The target was a single-stranded DNA-binding protein from unclassified Pseudactinotalea.

Target sequence: MSEDIQMSEALHGHVGTDPKATRTASGSTRVTFRLGVAQRVQNIEGEWADGTPTYVTVAMYGASAERTAARVRKGDNLIVAGRLHSFEVTDETNGPRALKEFRASRVGFDLNITNLTPDRPTGAPSAHANTGTVPQVANGPASPPADPSAAAAPGMSM

Starting minibinder: SYLKELIKMLEKILNKLLIKNHKKIIKKIIKKIEKKYKKGEDKLTKKEAKEAAKDLSNLEESIIPYGDASEEVNDFMFFLDDHPEAIKNQ

Predicted starting complex, target first:
Amino acid sequence: MSEDIQMSEALHGHVGTDPKATRTASGSTRVTFRLGVAQRVQNIEGEWADGTPTYVTVAMYGASAERTAARVRKGDNLIVAGRLHSFEVTDETNGPRALKEFRASRVGFDLNITNLTPDRPTGAPSAHANTGTVPQVANGPASPPADPSAAAAPGMSM
Amino acid sequence: SYLKELIKMLEKILNKLLIKNHKKIIKKIIKKIEKKYKKGEDKLTKKEAKEAAKDLSNLEESIIPYGDASEEVNDFMFFLDDHPEAIKNQ
């Protein structure tokens, strides 16, 4: 039997700063950038309008971070998956402050906003040959087995 | 003990990994740190922390196609970066 589904929190928004990569004391790569999350606000008359974006720092580590720093720029629209992390910093002048960062392990372009179609690999011929190619992952997981619960009642949650 | 906390993090990674060869990497690191813990040590040296970070970075790259244990690997990597006091000052 497969294990429980591993879930993440997610945010979406626009990249407010170009990603910055730094080398840590341990010799690893850390990447950070600001993500602006759009806000919609309702005035007293019930009308909706855009509010000022809320910015959060996204932090990433390792190869995922390096790929992100190489491929993402200010102005890009992303979905980031990971976990919000809260921590405390102490400034000798101002005392302790609570800060938050979103520690992401995965990043993708938001297709609701970005007109992006990946290249798809040309496989065996078909009646509707694909004109694009998709990079294949050489060591990727096998095709998922058929979902044995697919015959369950409508509204099954994932 | 900092070493005990690191072992706990590595065990979380191990429990969520899907691929046998990835599990072997983590088991090897756990064994090294357990040996130091049993000798009564509390911290990694700077060299040992760098080696562990390199091993975990290689693992992180290897798990990208599967997505398993990604947040747990990040937790370990962020811990080393966020807690310099867990590493000996020499």
């Amino acid at each position: 039997m497969s294990e429980d589904i591993q879930m993440s929190e997610a945010l979406h928004g626009h990249v407010g700063t170009d990603p910055k990569a730094t080398r840590t004391a341990s010799g690893s790569t850390r990447v950070t950038f600001r993500l602006g999350v759009a806000q919609r606000v309702q005035n007293i008359e019930g009308e909706w309008a855009d509010g000022t974006p809320t910015y959060v720092t996204v932090a990433m580590y390792g190869a995922s971070a390096e790929r992100t720093a190489a491929r993402v720029r200010k102005g890009d629209n992303l979905i980031v998956a990971g976990r919000l992390h809260s921590f405390e910093v102490t400034d000798e002048t101002n005392g302790p402050r609570a800060l938050k960062e979103f520690r992401a392990s995965r990043v993708g372009f938001d297709l609701n906003i970005t007109n992006l179609t990946p290249d798809r690999p040309t496989g065996a011929p078909s009646a509707h040959a694909n004109t694009g190619t998709v990079p294949q992952v050489a060591n990727g997981p096998a095709s998922p087995p058929a979902d044995p619960s697919a015959a369950a009642a409508p509204g099954m949650s994932m | 003990s900092y070493l005990k906390e690191l072992i706990k993090m590595l065990e979380k990674i191990l429990n969520k990994l899907l691929i046998k060869n990835h599990k072997k990497i983590i088991k090897k690191i756990i064994k090294k740190i357990e040996k130091k813990y049993k000798k009564g040590e509390d911290k990694l040296t700077k060299k040992e922390a760098k080696e562990a970070a390199k091993d975990l970075s290689n693992l992180e790259e290897s798990i990208i196609p599967y997505g398993d244990a990604s947040e747990e690997v990040n937790d370990f990597m962020f811990f080393l970066d966020d807690h310099p006091e867990a590493i000996k000052n020499q």

All structures and binding outcomes here were predicted by a model, and none was measured experimentally.

## Trial 1: Positions 49 and 69

The binder's alanine 49 was mutated to asparagine and alanine 69 to proline. Ala49, in helix 3, had grazed target Ser26, and Ala69, in a loop, had hydrogen-bonded through its backbone to target Gln6. Predicted affinity was far lower than for the starting design. The model could not place the variant confidently, possibly because proline restricts the loop and lacks a backbone amide hydrogen.

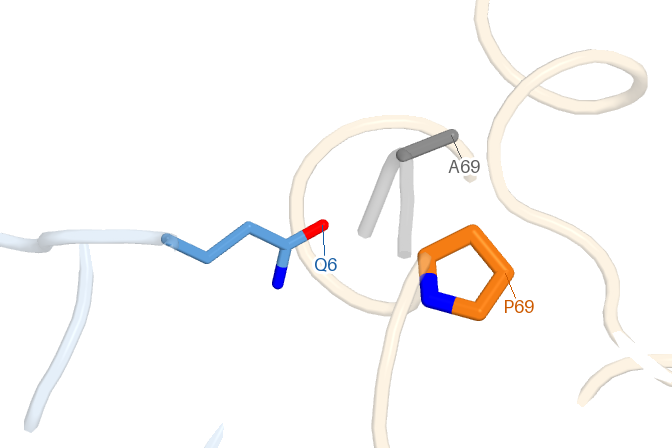
Alanine 69 to proline beside target Gln6, with the old side chain gray, the new one orange and the target blue. These views use one predicted model apiece and draw its polar contacts as dashes; the text counts only contacts that most of the models share.

## Trial 2: Positions 71 and 87

Glutamate 71 was changed to leucine and isoleucine 87 to glutamate. From binder helix 4, Glu71 had hydrogen-bonded to target Ser8, rested against Gly82 and formed a salt bridge with Arg83, while binder Ile87 had no lasting target contact. The variant underperformed the starting design in silico. Leu71 lay against the same residues without the polar bonds, and binder Asp81 lost contact with target Thr24. Either loss may have contributed.

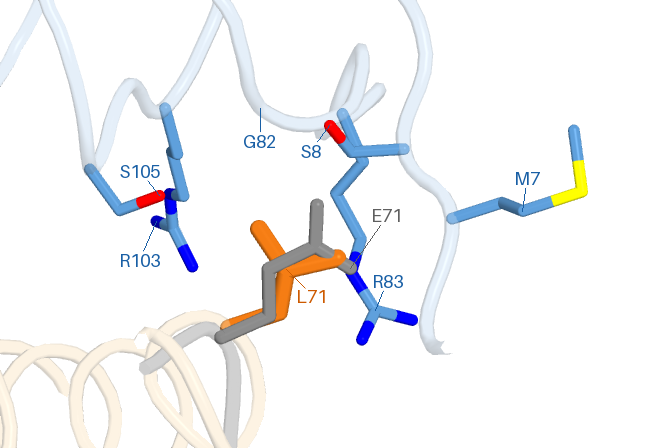
Glutamate 71 to leucine near target Ser8, Gly82 and Arg83.

## Trial 3: Positions 69, 78 and 81

This trial combined alanine 69 to leucine, phenylalanine 78 to leucine and aspartate 81 to glutamate. The binder's Ala69 had bonded to target Gln6, and its Phe78 had sat against target Arg30, Ala59, Tyr61 and Arg103. Its Asp81 had touched target Thr24 and Tyr61 and paired with Arg30. The variant came out far behind in the prediction. No reliable complex emerged, perhaps because helix 4 lost a broad aromatic surface, though the mutations were not separated.

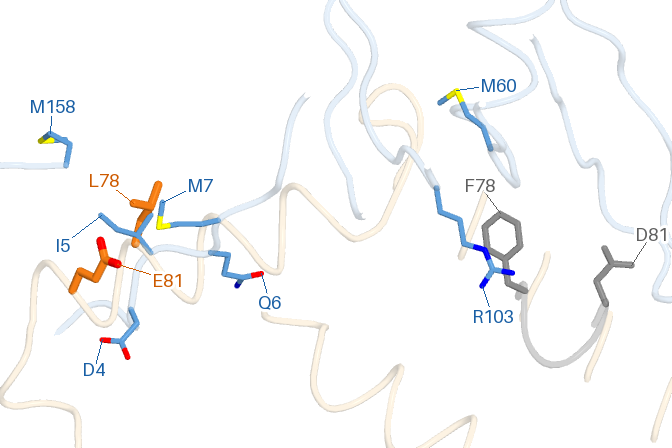
Phenylalanine 78 to leucine and aspartate 81 to glutamate, overlaid on the earlier pose, with target Gln6, Met60 and Arg103.

## Trial 4: Positions 16 and 67

The mutations were lysine 16 to arginine and glycine 67 to serine. Binder Lys16, in helix 1, had lain against target Gln6 and made a backbone hydrogen bond to it, while the loop's Gly67 had brushed target Gln6 and Arg106. Predicted affinity was much lower, and the binder's placement became uncertain. The loop may need glycine's flexibility, or arginine may have fitted poorly.

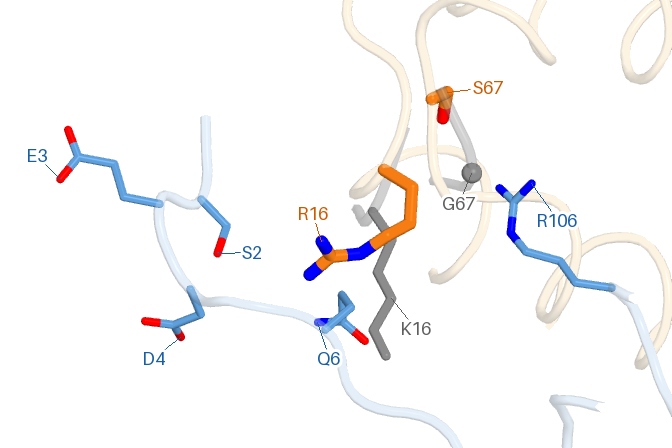
Lysine 16 to arginine and glycine 67 to serine near target Gln6 and Arg106.

## Trial 5: Positions 53, 60 and 87

Alanine 53 went to threonine, glutamate 60 to valine and isoleucine 87 to leucine. Binder Ala53 had touched target Ser26, and binder Ile87 had no steady partner. Binder Glu60 had lain against target Gly62 and Ala63, hydrogen-bonding to the Ala63 and Ser64 backbone and the Ser64 side chain. The variant underperformed in silico and had no dependable docking position. Valine's side chain cannot make those bonds, a plausible cause.

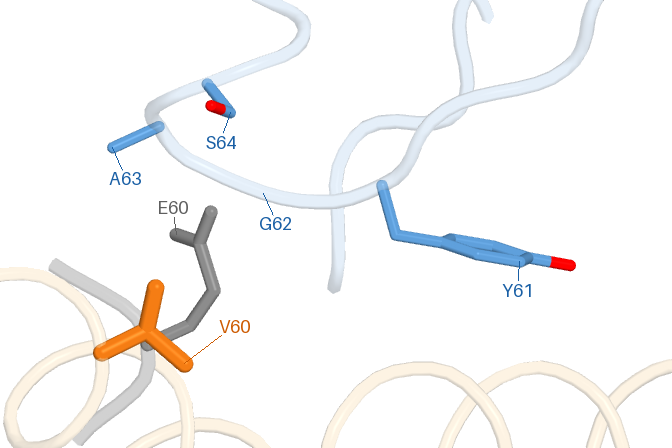
Glutamate 60 to valine near target Gly62, Ala63 and Ser64.

## Trial 6: Positions 50 and 74

Lysine 50 was mutated to arginine and asparagine 74 to glutamine. Binder Lys50 had just reached target Ser26, and binder Asn74 had hydrogen-bonded to the backbone of target Ala104. This pair came out ahead in the prediction and became the running best. Arg50 settled against Ser26, while Gln74 bonded instead to the backbone of target Tyr61 and contacted Tyr61 and Ser105. Longer reach may have helped at either site.

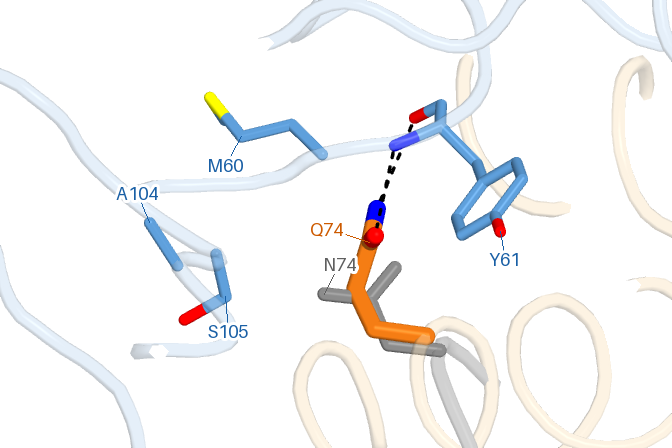
Asparagine 74 to glutamine near target Tyr61, Ala104 and Ser105.

## Trial 7: Positions 61 and 77

The binder's glutamate 61 was changed to tryptophan and methionine 77 to arginine. They had rested against target Ala63 and Tyr61, respectively. Predicted affinity was far lower than for the running best, with no trustworthy arrangement of the chains. Tryptophan may have been too bulky, or arginine unwelcome on a helix facing several target arginines.

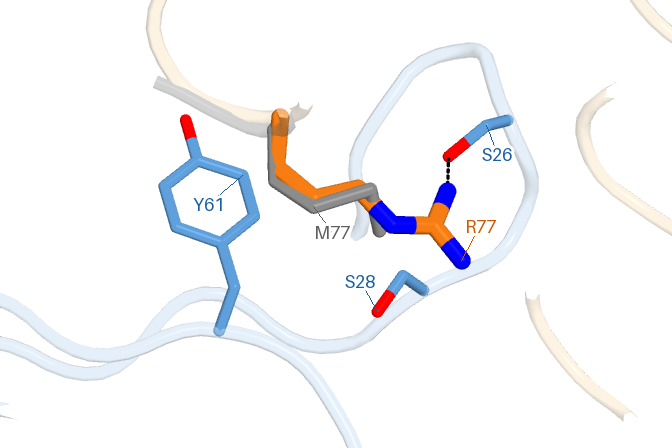
Methionine 77 to arginine near target Ser26, Ser28 and Tyr61.

## Trial 8: Positions 9, 57 and 78

This trial joined methionine 9 to leucine, serine 57 to asparagine and phenylalanine 78 to tyrosine. In the binder, Met9 had no steady target contact, Ser57 had grazed target Ser28, and Phe78 had met target Ala59, Tyr61, Glu101 and Arg103. The variant outperformed the running best in silico, and all three mutations were kept. Leu9 remained off the interface, Asn57 brushed target Gly27, Ser28 and Gly62, and Tyr78 stayed against target Tyr61 and Arg103. Tyrosine preserved the aromatic ring, but the contacts did not single out a cause for the gain.

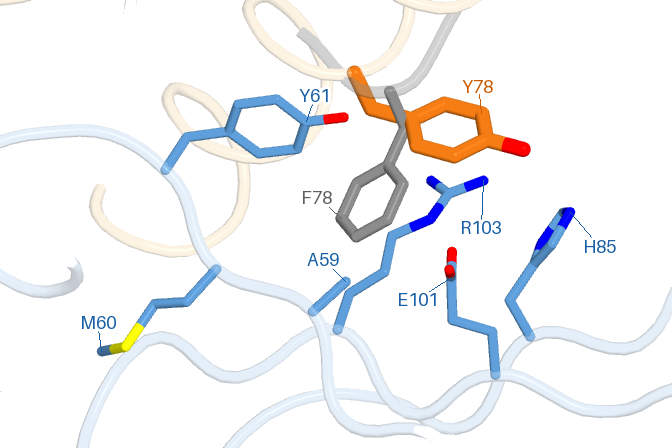
Phenylalanine 78 to tyrosine near target Tyr61, Glu101 and Arg103.

## Trial 9: Positions 69 and 81

Alanine 69 went to leucine and aspartate 81 to serine. Binder Ala69 had lightly touched target Gln6, while binder Asp81 had contacted target Thr24, hydrogen-bonded to Tyr61 and formed a salt bridge with Arg30. The prediction put the variant far behind and gave it no clear binding position. Losing the charge or crowding the loop could explain this.

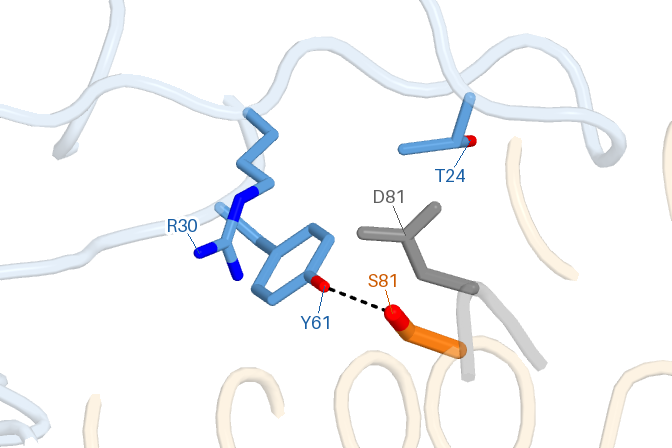
Aspartate 81 to serine near target Thr24, Arg30 and Tyr61.

## Trial 10: Positions 77 and 80

In binder helix 4, methionine 77 was mutated to leucine and leucine 80 to histidine. The first had leaned on target Tyr61, and the second had skimmed target Ser26. The variant underperformed by a wide margin in silico and could not be docked with confidence. Branched leucine may follow the tyrosine ring less well than flexible methionine, although the histidine could equally be responsible.

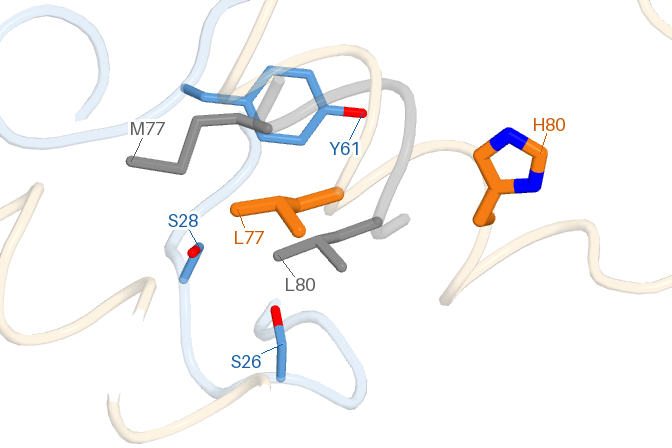
Methionine 77 to leucine and leucine 80 to histidine, overlaid on the earlier pose, with target Ser26, Ser28 and Tyr61.

## Trial 11: Positions 71 and 87

The mutations were glutamate 71 to leucine and isoleucine 87 to aspartate. Binder Glu71 had still engaged target Ser8, Gly82 and Arg83, and binder Ile87 still lacked a partner. Predicted affinity was higher, and both mutations were carried forward.

Leu71 lay against the same target residues. Binder Asp75 gained a hydrogen bond to target His85, and binder Asp81 traded its bonds with target Arg30 and Tyr61 for bonds to Thr24 and the Ser26 backbone. Binder Glu60 lost its packing against target Ala63. Since Leu71 had also appeared in trial 2, the gain probably depended on the intervening mutations or on having aspartate rather than glutamate at 87.

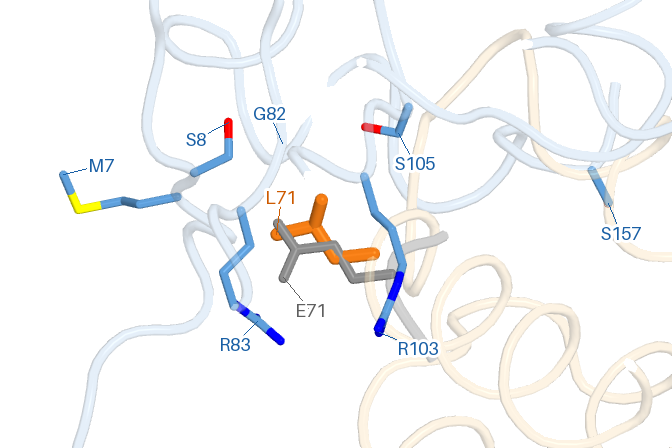
Glutamate 71 to leucine with target Ser8, Gly82 and Arg83.

## Trial 12: Positions 64 and 78

Isoleucine 64 was changed to glycine and tyrosine 78 to phenylalanine. Binder Ile64 had touched target Ala63 and made a backbone hydrogen bond to Arg106, while binder Tyr78 had met target Tyr61 and Arg103. The variant fell far behind in the prediction, with its placement unresolved. Earlier designs had docked with phenylalanine, so the likelier cause was glycine, which removes packing and loosens helices.

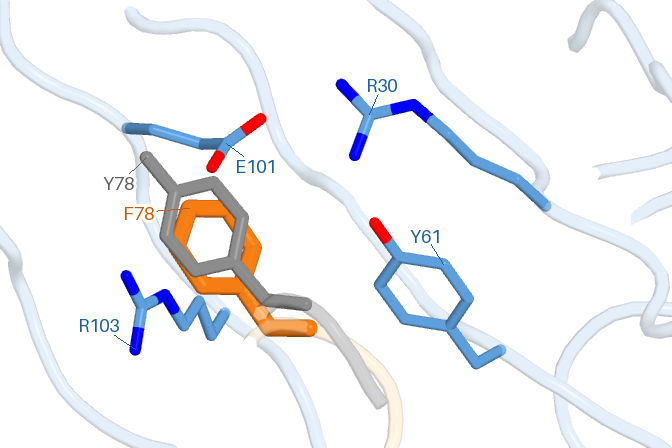
Tyrosine 78 to phenylalanine near target Arg30, Tyr61 and Arg103.

## Trial 13: Positions 19 and 62

The binder's isoleucine 19, in a loop, went to lysine, and serine 62, in helix 3, to aspartate. Neither had made steady contact with the target. The variant outperformed the running best in silico and replaced it. The new residues made no steady contact either, so the contacts left the gain unexplained.

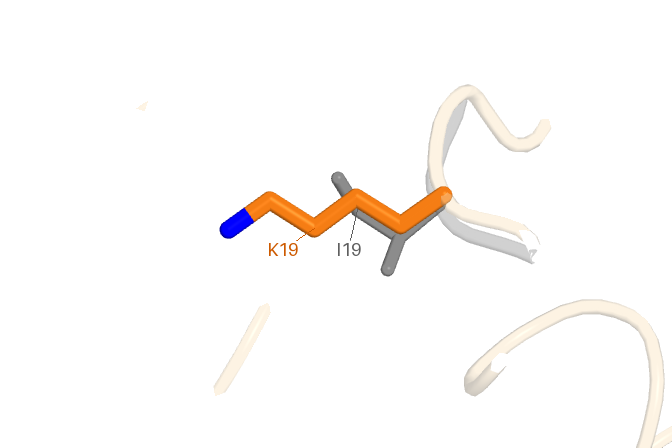
Isoleucine 19 to lysine, with no target residue close enough to be drawn.

## Trial 14: Positions 72 and 82

Glutamate 72 was mutated to lysine and aspartate 82 to leucine. Binder Glu72 had formed a salt bridge with target Arg83, and binder Asp82 had paired with target Arg30 while touching and hydrogen-bonding to Tyr61. Predicted affinity was much lower, and no reliable complex formed in the model. Removing two acids and adding a positive charge probably spoiled the match with these arginines.

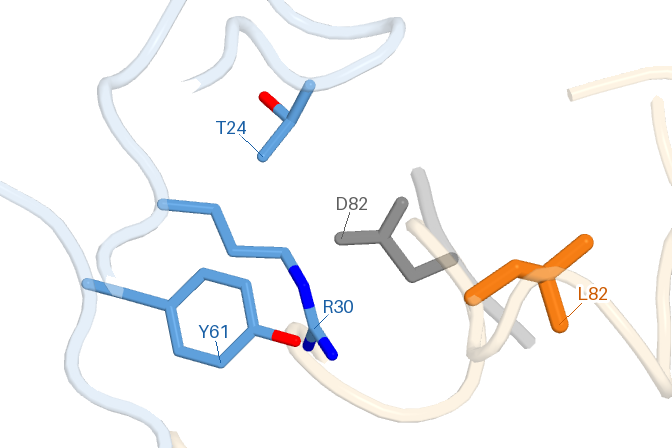
Aspartate 82 to leucine near target Thr24, Arg30 and Tyr61.

## Trial 15: Positions 57 and 75

This trial paired asparagine 57 to proline with aspartate 75 to tryptophan. Binder Asn57 had touched and hydrogen-bonded to target Ser28, and binder Asp75 had made salt bridges with target Arg83 and Arg103. In silico, the variant underperformed heavily and lacked a convincing position. Proline may have distorted helix 3, and tryptophan could not supply the lost charge.

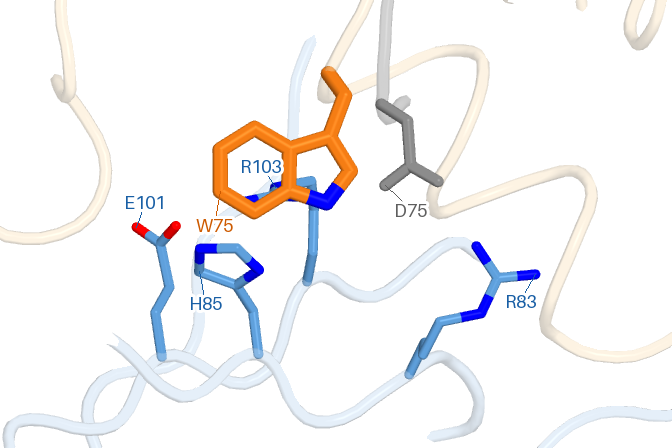
Aspartate 75 to tryptophan, overlaid on the earlier pose, with target Arg83, His85 and Arg103.

## Trial 16: Positions 50 and 60

Arginine 50 went to glutamine and glutamate 60 to valine. Binder Arg50 had rested on target Ser26, and binder Glu60 had touched target Gly62 and hydrogen-bonded to Ala63 and Ser64. The variant came out far behind in the prediction.

Gln50 kept the Ser26 contact, but Val60 only grazed Ser64. Binder Asn57 shifted from target Ser28 to Gly62 and Ala63, binder Ala53 lost target Ser26 as binder Leu80 gained it, and binder Lys16 lost its bond to target Gln6. Together with trial 5, this suggested that Glu60 helps hold the binder in register.

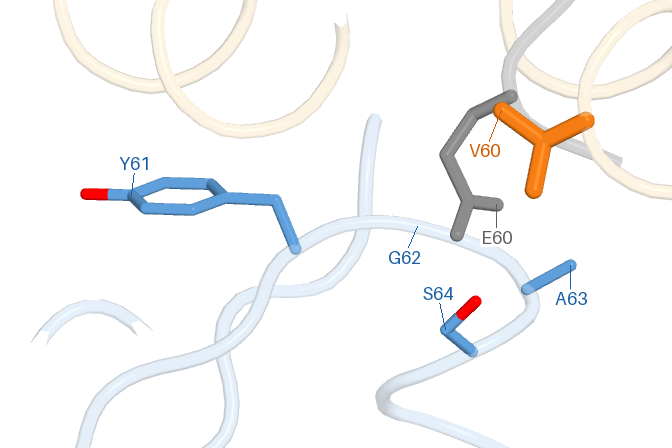
Glutamate 60 to valine with target Gly62, Ala63 and Ser64.

## Trial 17: Positions 68 and 80

The binder's aspartate 68 was changed to glutamate and leucine 80 to proline. They had made only glancing contact with target Gln6 and Ser26, respectively. Predicted affinity was far lower, and the docking was uncertain. Proline probably disrupted helix 4, which carried much of the interface.

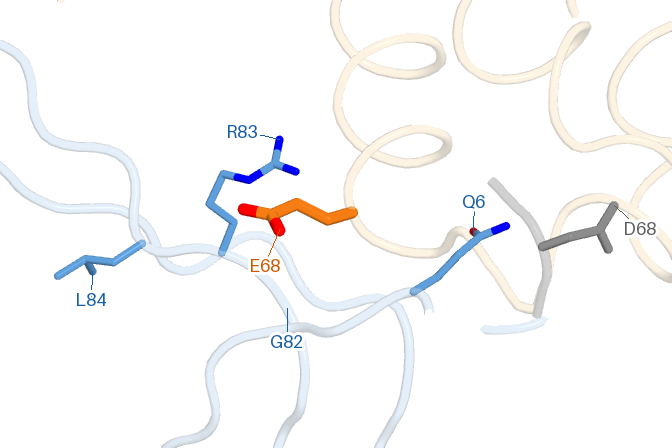
Aspartate 68 to glutamate, overlaid on the earlier pose, with target Gln6, Gly82 and Arg83.

## Trial 18: Positions 50 and 75

The mutations were arginine 50 to glutamine and aspartate 75 to threonine. Binder Arg50 had contacted target Ser26, and binder Asp75 had bridged target Arg83 and Arg103. The variant greatly underperformed in silico. Gln50 still met Ser26, but Thr75 scarcely reached Arg103, and binder Asp81 lost its packing against Ser26. The missing salt bridges were a likely cause, although Gln50, shared with trial 16, could also have contributed.

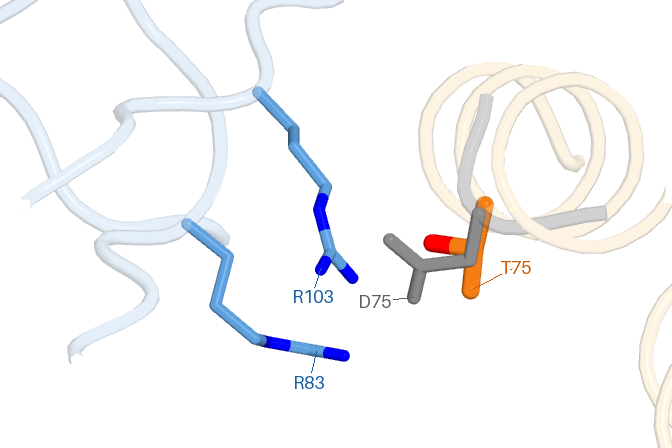
Aspartate 75 to threonine near target Arg83 and Arg103.

## The resulting design and what the target wants

The best design came from trial 13, with far higher predicted affinity than the start. It carried Leu9, Lys19, Arg50, Asn57, Asp62, Leu71, Gln74, Tyr78 and Asp87.

Final sequence: SYLKELIKLLEKILNKLLKKNHKKIIKKIIKKIEKKYKKGEDKLTKKEAREAAKDLNNLEEDIIPYGDASLEVQDFMYFLDDHPEADKNQ

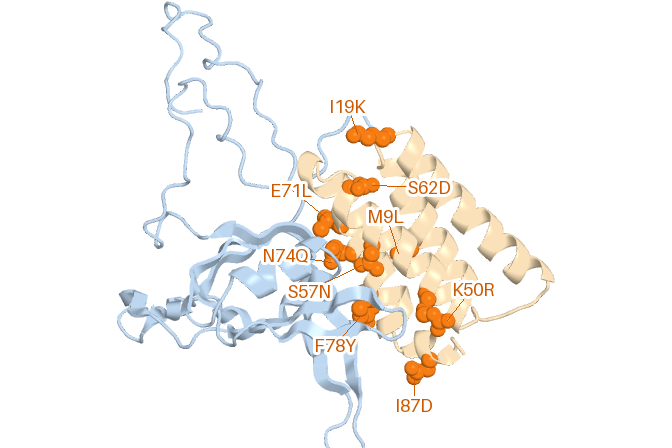
The whole final complex, with the target pale blue, the binder pale orange and side chains that differ from the start as orange spheres.

The predictions favored an acidic helix 4 facing the target's arginines, with Glu72 at target Arg83, Asp75 between target Arg83 and Arg103, and Asp82 at target Arg30. Binder Asp81 added hydrogen bonds to target Thr24 and Ser26. Around target Tyr61, they favored a long amide at binder position 74, methionine at 77 and an aromatic ring at 78. Leucine at 71 came out ahead in only one of its two settings.

On helix 3, the favored pattern was Glu60 bonding to target Ala63 and Ser64, supported by Arg50 and a small Ala53 at target Ser26, Asn57 at target Ser28 and Glu61 at target Ala63. Backbone bonds tied binder Lys16 and Ala69 to target Gln6, and binder Ile64 to target Arg106.

Every trial combined mutations, so these individual preferences remain inferences. The predictions disfavored variants that removed the acids at 60, 72, 75, 81 or 82, put proline or glycine into the contact helices, replaced Met77, or altered the loop at positions 67 to 69.